# Editing an antibody Fv against a bacterial acetyltransferase

The target was a bacterial acetyltransferase.

Target sequence: MNEIKKDKDKFYIGENSANPIAEITFISTDDNKLIVNHTYVSDSLRGQGIAMKLVEKVIEYARAENKKIVPACSYVDKVMTNKDEYKDILE

Starting Fv, numbered sequentially along each chain: VH: EVQLVESGGGLVKPGGSLRLSCAASGFTFDDFTMHWVRQAPGKGLEWVSSIFGYTGKTYYADSVKGRFTISRDNSGNSLFLQMNSLRVEDTAVYYCARNSNFVSEDVLLGDVFNWGQGTLVTVSS VL: QSVLTQTPSASGTPGQRVTISCSGSRSNEGLSYFYWFQQFPGAAPQLLIYRNNERASGVPARFSGSKSDTSASLAISGLRSEDEAHYYCAAPDFLRMRIVFGGGTKVTVL

Predicted structure:
Amino acid sequence: MNEIKKDKDKFYIGENSANPIAEITFISTDDNKLIVNHTYVSDSLRGQGIAMKLVEKVIEYARAENKKIVPACSYVDKVMTNKDEYKDILE
Amino acid sequence: EVQLVESGGGLVKPGGSLRLSCAASGFTFDDFTMHWVRQAPGKGLEWVSSIFGYTGKTYYADSVKGRFTISRDNSGNSLFLQMNSLRVEDTAVYYCARNSNFVSEDVLLGDVFNWGQGTLVTVSS
Amino acid sequence: QSVLTQTPSASGTPGQRVTISCSGSRSNEGLSYFYWFQQFPGAAPQLLIYRNNERASGVPARFSGSKSDTSASLAISGLRSEDEAHYYCAAPDFLRMRIVFGGGTKVTVL
Repeated sequence: MNEIKKDKDKFYIGENSANPIAEITFISTDDNKLIVNHTYVSDSLRGQGIAMKLVEKVIEYARAENKKIVPACSYVDKVMTNKDEYKDILE
Repeated sequence: EVQLVESGGGLVKPGGSLRLSCAASGFTFDDFTMHWVRQAPGKGLEWVSSIFGYTGKTYYADSVKGRFTISRDNSGNSLFLQMNSLRVEDTAVYYCARNSNFVSEDVLLGDVFNWGQGTLVTVSS
Repeated sequence: QSVLTQTPSASGTPGQRVTISCSGSRSNEGLSYFYWFQQFPGAAPQLLIYRNNERASGVPARFSGSKSDTSASLAISGLRSEDEAHYYCAAPDFLRMRIVFGGGTKVTVL
């Protein structure tokens, strides 16, 4: 089982934050936004829904921190935009 | 096969207007952020504008804000750039580009960045 | 504001290693991932490197990219005459929501 870990500006899978086999990264702004700018899942993790699990971690984090998500990558834009369940946390 | 084909370039006088189009095929257009990037003759690449597929949010270089408008028609797989109040320094080849951190569950492409062939805009009296 | 600085030219003889640098300032802390584009005369740019160090499809392994802080490097090992082109770095600046291009480096094969 691949454990999702957190570093300051990402959630990731791998032995260390610098060389992940999957990650979702973000920038925390001074005005309570998370700019989600990168999603990556290596070929070795195909077919396990890892990309969406990483998005769910960012959603949990945004809600816990009372922050808004700015989709700045195409995957996060696709899965979150125009969905009623996310309108409370979308910028 | 991904294709991006620009059109609408031409000769225009300062203060005039042009509308550029980019016809896209070979991919799910709605999934991708689209860009206009220009290159003045003998010069480097300059980002002009971007538009997201789902949010529809638009972003502009300072040099074109208030004069240029990027738009897209997702049902028609088309990207547009409305250029008003044109200046001589807007003379360039304008490229349509797609960029994505798109992944499917089975394809984990980080960034792709595909370019069209470009369309020439000449602003001259 | 956000600027990526490239030296305007670099050269080498066939077989040599050429390294091109692309330097951002610390005011560009929104720069996360660098692209490299190759452009031949009269042609559109083509993606060479994405996500700092990943080669685009069909790009030979002698091209490699790296990133250190807000700076990026492209190395061409085993330089060949067909590598003579302009090379541009680029990065999204997510703090300012723009894409920044470097000024380009012309690589000449001697």

All structures and binding changes described here came from calculation rather than experiment.

## 1. Heavy F52W

Heavy Phe52, in CDR-H2, rested against target Ala72. Enlarging it to tryptophan left computed binding about the same, so the starting Fv remained the working design. The indole reached target Pro71 and Asp77 as well as Ala72, and the binding pose shifted. Touching more of this surface apparently brought no net benefit.

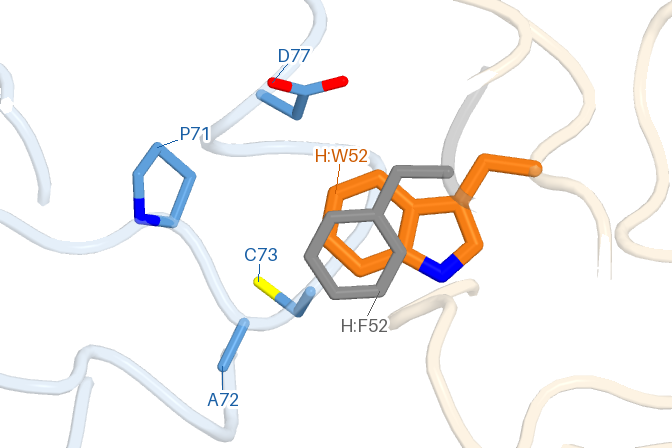
Heavy F52W is shown with the old side chain in gray, the new one in orange, and target Pro71, Ala72, Cys73 and Asp77 in blue. Throughout, dashed lines are the polar contacts of just the one model drawn; a bond that most other predictions lack is treated as absent in the text.

## 2. Heavy F52Y

This variant added a hydroxyl to the same ring beside target Ala72. The calculation was again indifferent, and phenylalanine stayed. Tyrosine lay against target Asp77 in a shifted pose, while heavy Asp31 lost its salt bridge to target Lys78. The gain and loss may have offset each other.

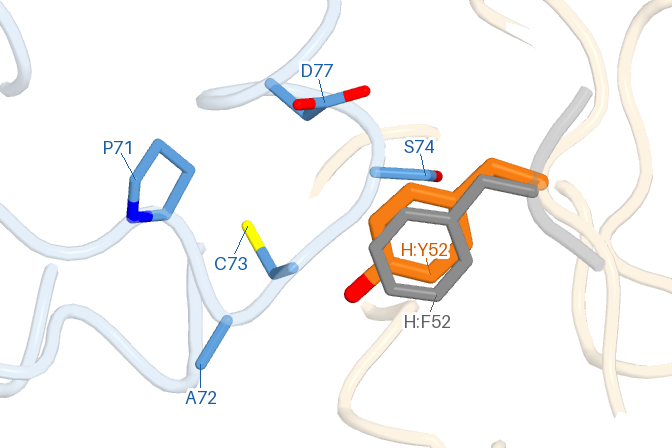
Heavy F52Y appears near target Ala72 and Asp77, with the old binder laid onto the new pose.

## 3. Heavy F102N

Heavy Phe102, a CDR-H3 residue that only grazed target Ser74 and Lys78, became asparagine. Computed binding went down sharply, and the edit was dropped. The variant could not be placed reliably on the target. Such faint contacts hardly explain the loss, though a small polar amide may have been unable to replace the ring's hydrophobic bulk.

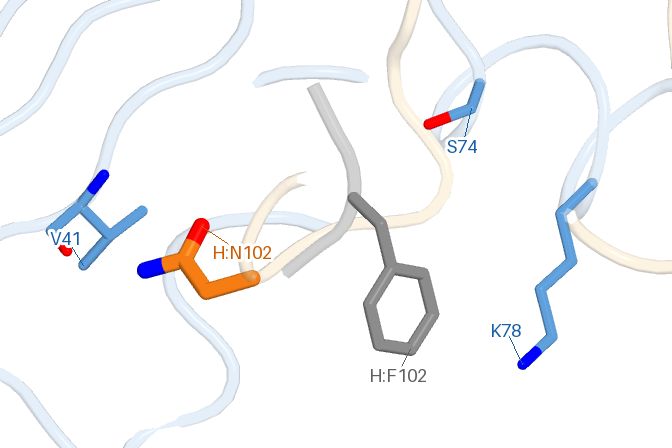
Heavy F102N is overlaid on the earlier pose, near target Val41, Ser74 and Lys78.

## 4. Light M97V

In CDR-L3, valine replaced light Met97, which had brushed target Ala72. The calculation disfavored the edit, so methionine stayed. No dependable pose emerged. Valine is shorter and branches next to the backbone, so it may have fitted the loop less well than flexible methionine.

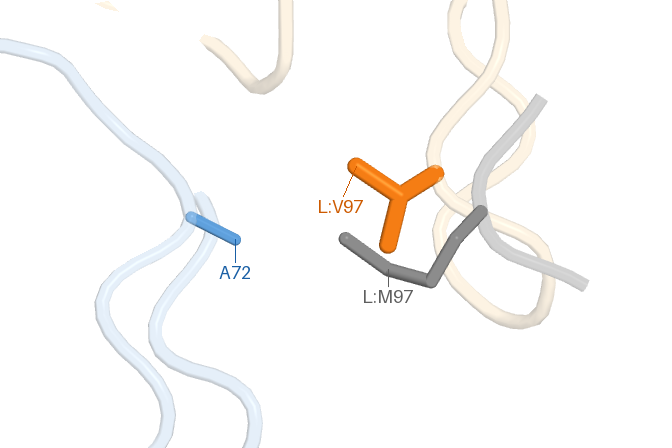
Light M97V is shown beside target Ala72.

## 5. Heavy D31R/light S32T

Heavy Asp31 in CDR-H1 formed a salt bridge with target Lys78, while light Ser32 in CDR-L1 lightly touched target Ile27 and Asn37. With arginine and threonine in their places, computed binding went down, and neither was kept. The pose was uncertain. Putting a positive charge opposite a lysine was a plausible cause, but the two edits were not tested separately.

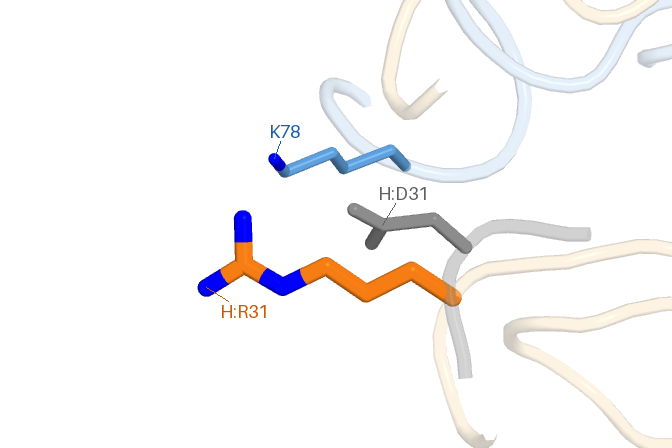
Heavy D31R is overlaid on the earlier pose beside target Lys78.

## 6. Heavy T55P

Heavy Thr55 in CDR-H2 hydrogen-bonded through its backbone to target Asp77 and sat against both Asp77 and Thr81. Proline here was strongly disfavored by the calculation and was discarded. The complex could not be modelled with confidence. Proline lacks a backbone NH and restricts loop geometry, so it probably disrupted the bond to the target carboxylate.

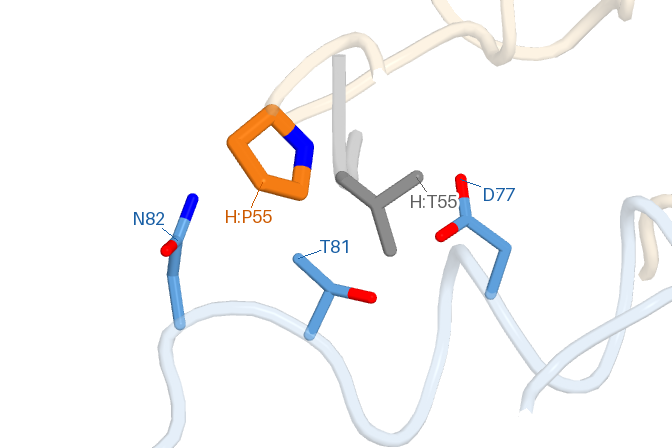
Heavy T55P is superimposed on the earlier pose, with target Asp77, Thr81 and Asn82.

## 7. Heavy G53Y/light L95I

Tyrosine replaced heavy Gly53, at the edge of target Asp77, and isoleucine replaced light Leu95, a CDR-L3 residue just reaching target Ile27. Computed binding fell steeply, leaving the working design as it was. There was no reliable pose to inspect. A large ring in place of glycine may have crowded CDR-H2 against the target helix, although the light chain edit could also have contributed.

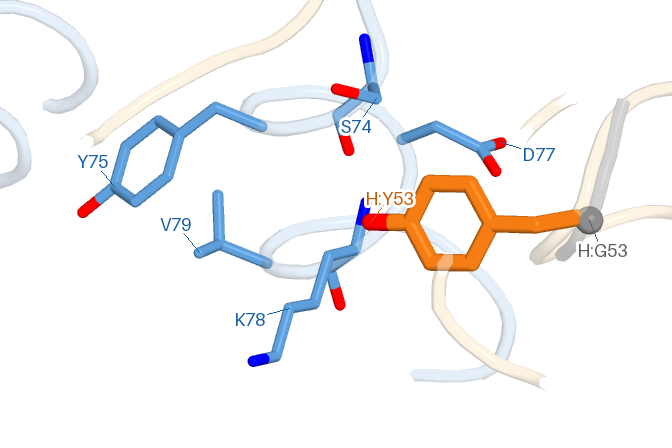
Heavy G53Y is laid onto the earlier pose near target Ser74, Asp77 and Lys78.

## 8. Light S32G

This edit removed the side chain of light Ser32, which had skimmed target Ile27 and Asn37. It was disfavored by the calculation and set aside. The Fv's placement became uncertain. Those marginal contacts offered little explanation, but glycine may have made CDR-L1 too flexible.

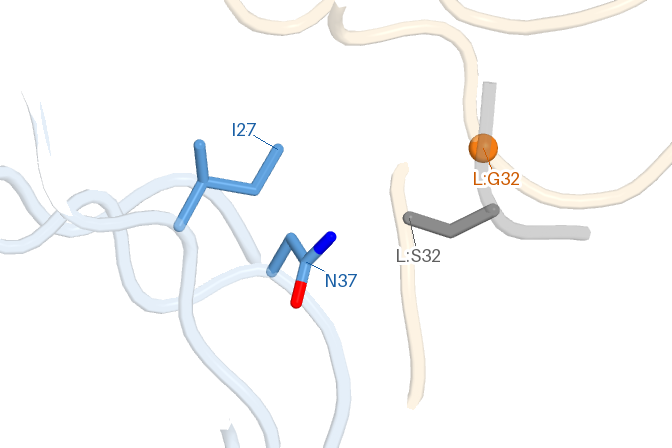
Light S32G is shown with target Ile27 and Asn37.

## 9. Heavy D31T/light L95D

Heavy Asp31, the partner of target Lys78, became threonine, and light Leu95, near target Ile27, became aspartate. A large drop in computed binding ruled the pair out. No trustworthy pose was found. Losing a salt bridge and placing a charge beside a hydrophobic residue could each have been costly, and their shares remained unknown.

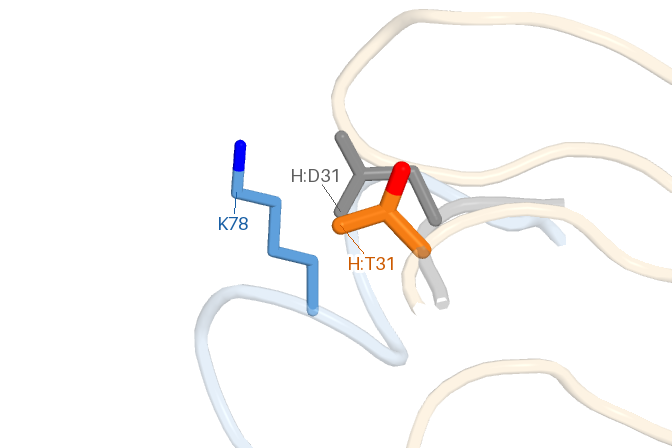
Heavy D31T is superimposed on the earlier pose next to target Lys78.

## 10. Heavy E105S

Serine replaced heavy Glu105 in CDR-H3, which had made glancing contact with target Arg46, Gly47 and Gly49. Computed binding hardly moved, and glutamate was retained. The pose shifted, and the serine hydrogen-bonded to target Ser74. The new arrangement seemed to be an even trade for the old one.

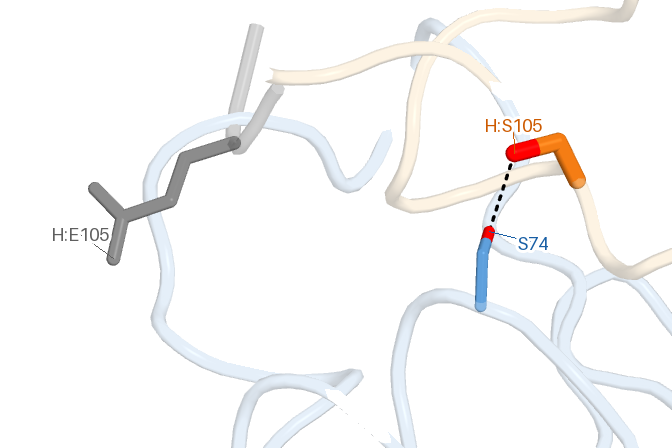
Heavy E105S appears with target Ser74, with the old binder laid onto the new pose.

## 11. Heavy T33V

Heavy Thr33 in CDR-H1 had no consistent contact with the target. When it became valine, computed binding went up, and this variant became the working design. Valine made no consistent contact either, so direct interactions did not explain the gain. Swapping a hydroxyl for a methyl preserves shape and may have improved packing within the antibody.

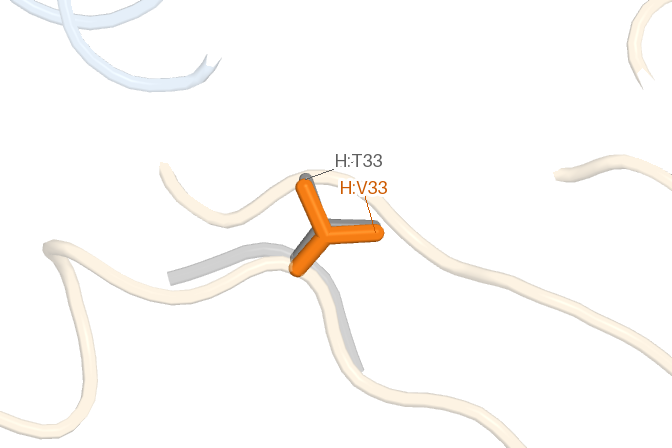
Heavy T33V is shown with no target residue close enough to draw.

## 12. Heavy G53R/Y54M

In the working design, heavy Gly53 and Tyr54 both hydrogen-bonded through their backbones to target Asp77, and the tyrosine lay across target Asp77, Lys78 and Thr81. The calculation strongly disfavored replacing them with arginine and methionine, and both edits were dropped. The pose was no longer well defined. As in variant 7, bulk at heavy position 53 may have distorted the loop, but losing the aromatic ring was another possible cause.

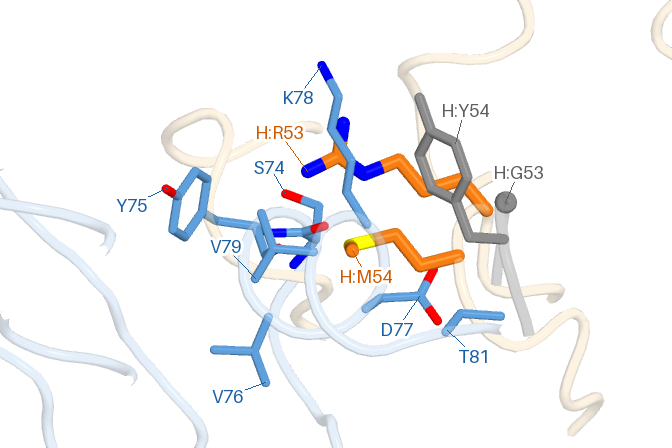
Heavy G53R/Y54M is overlaid on the earlier pose, near target Asp77, Lys78 and Thr81.

## 13. Heavy T55S

Heavy Thr55 by now bonded to target Asp77 through both backbone and side chain, while leaning on Asp77 and Thr81. Trimming it to serine was favored by the calculation, and the edit joined heavy T33V in the working design. Serine kept both hydrogen bonds but gave up the packing, and light Arg51 stopped resting on target His38. Together with the proline result, this suggested that the position needed hydrogen bonding more than bulk.

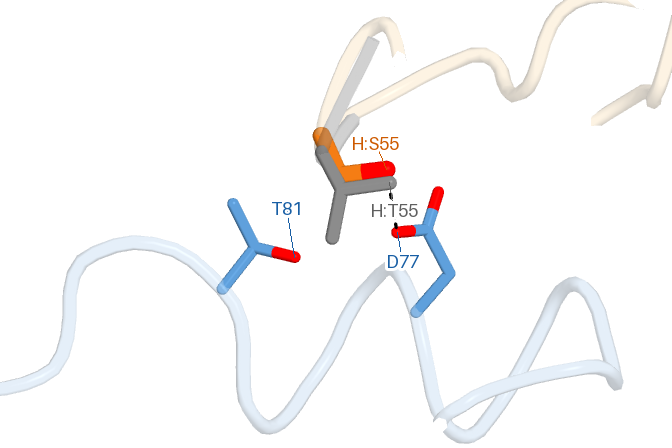
Heavy T55S is shown beside target Asp77 and Thr81.

## 14. Light Y33G

Light Tyr33 in CDR-L1 hydrogen-bonded to target Glu23 and lay against target His38. Cutting it back to glycine left computed binding essentially level, and the edit was not adopted. Glycine had no lasting target contact, but light Arg51 settled back onto target His38, perhaps compensating for the missing ring.

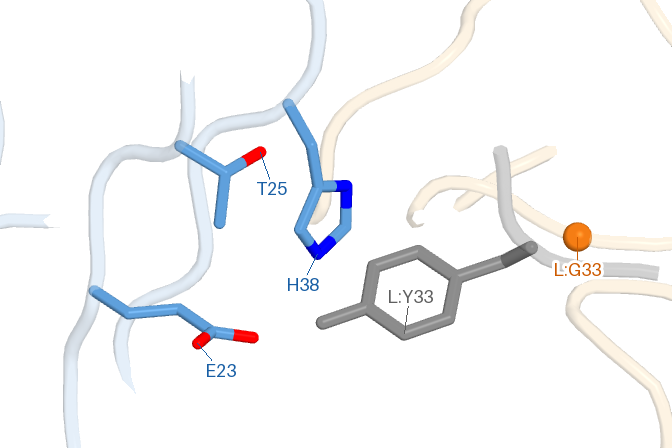
Light Y33G is shown with target Glu23, Thr25 and His38.

## 15. Light Y33L

Leucine was next to replace light Tyr33 opposite target Glu23 and His38. The calculation showed no real preference, so tyrosine stayed. Leucine maintained neither contact, suggesting that the tyrosine's interactions added little in this working design.

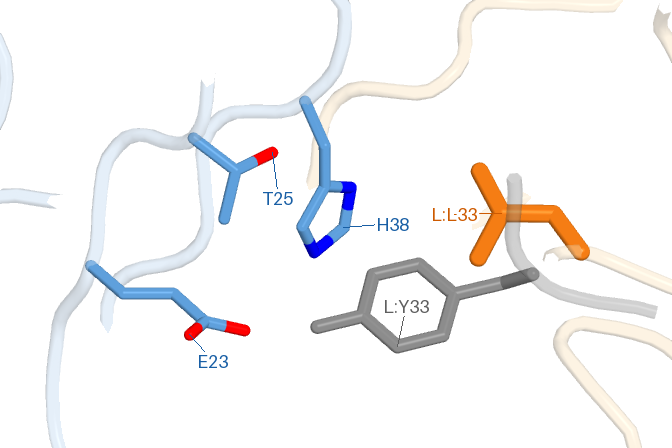
Light Y33L appears near target Glu23, Thr25 and His38.

## 16. Heavy F52Y/light I99V

Heavy Phe52, now against target Ala72 and Asp77, became tyrosine, while light Ile99 in CDR-L3, with no regular target contact, became valine. Computed binding went up, and both edits entered the working design.

Tyrosine kept the packing and added a hydrogen bond to the backbone of target Ala72, while the valine made no regular contact. In CDR-H3, heavy Asn101 gained a hydrogen bond to target Ser74, and heavy Val103 paired backbone to backbone with target Val41, although heavy Glu105 came close to the like-charged target Asp43. The hydroxyl was a tempting explanation, but F52Y alone had been neutral in variant 2. The light chain edit or the earlier retained edits may have made the difference.

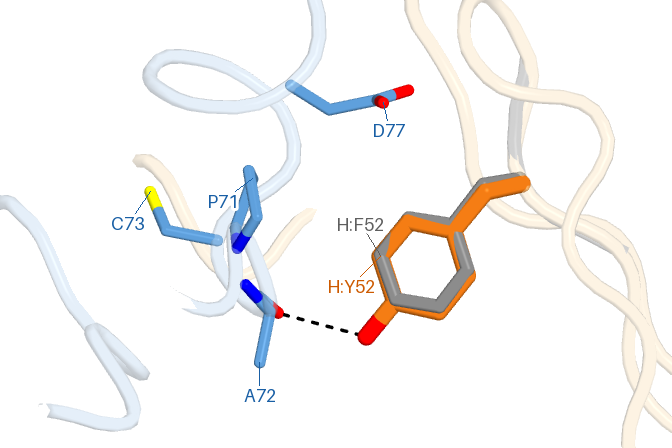
Heavy F52Y is shown with target Pro71, Ala72, Cys73 and Asp77.

## 17. Heavy F32Y/light Y33G

Tyrosine replaced heavy Phe32 in CDR-H1, which had no stable target contact, and glycine replaced light Tyr33, still engaged with target Glu23 and His38. The pair was disfavored by the calculation and discarded. Neither new residue held on to the target. Heavy Asn101 lost its bond to target Ser74 and light Arg51 left target Tyr40, although heavy Glu105 also moved away from target Asp43. Since light Y33G had been neutral earlier, either heavy F32Y or the changed background may have been responsible.

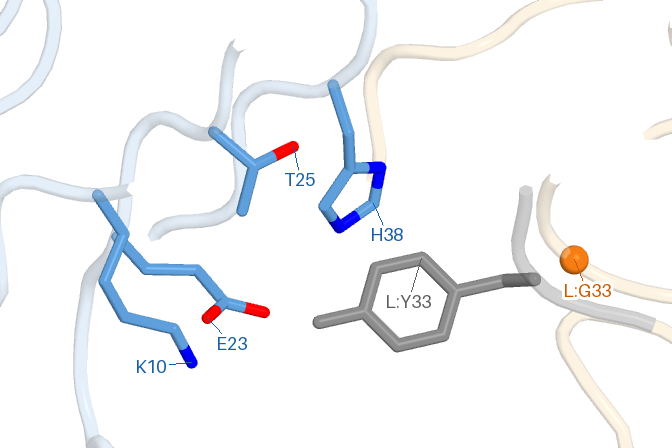
Light Y33G appears with target Lys10, Glu23, Thr25 and His38.

## 18. Light Y33K

Lysine took the place of light Tyr33 beside target Glu23 and His38. Computed binding went down sharply, and tyrosine was kept. Lysine only grazed those residues, forming no salt bridge with the glutamate, and light Arg51 lost a hydrogen bond to target His38. Because glycine and leucine had been tolerated earlier, the added positive charge may have been the problem, or the interface may have come to depend on the ring.

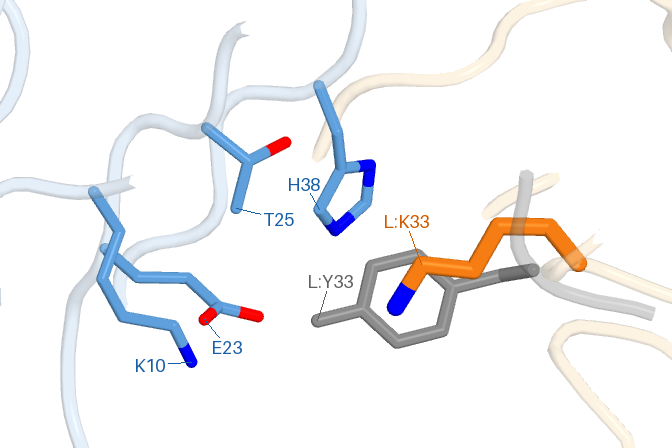
Light Y33K is shown among target Lys10, Glu23, Thr25 and His38.

## What the predictions favored

The best design was variant 16, carrying heavy T33V/F52Y/T55S and light I99V. The calculation favored it by a wide margin over the starting Fv.

Final sequence: VH: EVQLVESGGGLVKPGGSLRLSCAASGFTFDDFVMHWVRQAPGKGLEWVSSIYGYSGKTYYADSVKGRFTISRDNSGNSLFLQMNSLRVEDTAVYYCARNSNFVSEDVLLGDVFNWGQGTLVTVSS VL: QSVLTQTPSASGTPGQRVTISCSGSRSNEGLSYFYWFQQFPGAAPQLLIYRNNERASGVPARFSGSKSDTSASLAISGLRSEDEAHYYCAAPDFLRMRVVFGGGTKVTVL

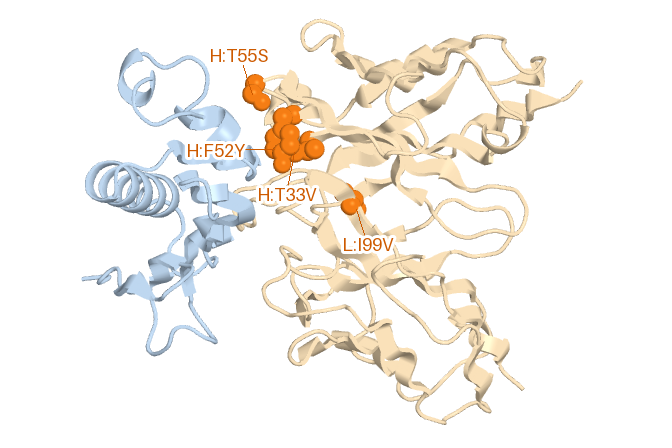
The whole final complex shows the target in pale blue and the binder in pale orange, with side chains that differ from the start as orange spheres.

The predictions favored a CDR-H2 that fitted closely around target Asp77, with heavy Tyr54 covering the helix and a small hydroxyl side chain at heavy position 55. An aromatic ring at heavy position 52 met target Ala72. Acidic heavy Asp31 and Asp106 paired with target Lys78 and Arg46, respectively.

CDR-H3 carried much of the remaining modelled interface. Polar heavy Ser100 and Asn101 bonded to target Ser74, while the backbones of heavy Asn101 and Val103 paired with the target strand at Thr39 and Val41. Heavy Phe102 supplied hydrophobic bulk against target Thr39, Ala51 and Tyr75. Light Tyr33 and Arg51 offered hydrogen bonding, positive charge and packing to target Glu23 and His38. Hydrophobic light Phe94 covered target Asn37 and Ala72, and light Leu95 met target Ile27. Away from direct contact, valine was preferred to threonine at heavy position 33.

The calculation disfavored proline at heavy 55, asparagine at heavy 102, glycine at light 32, lysine at light 33 and valine at light 97. Less certainly, because the evidence came from paired edits, it also argued against bulk at heavy 53, removing the acid at heavy 31 and replacing the leucine at light 95.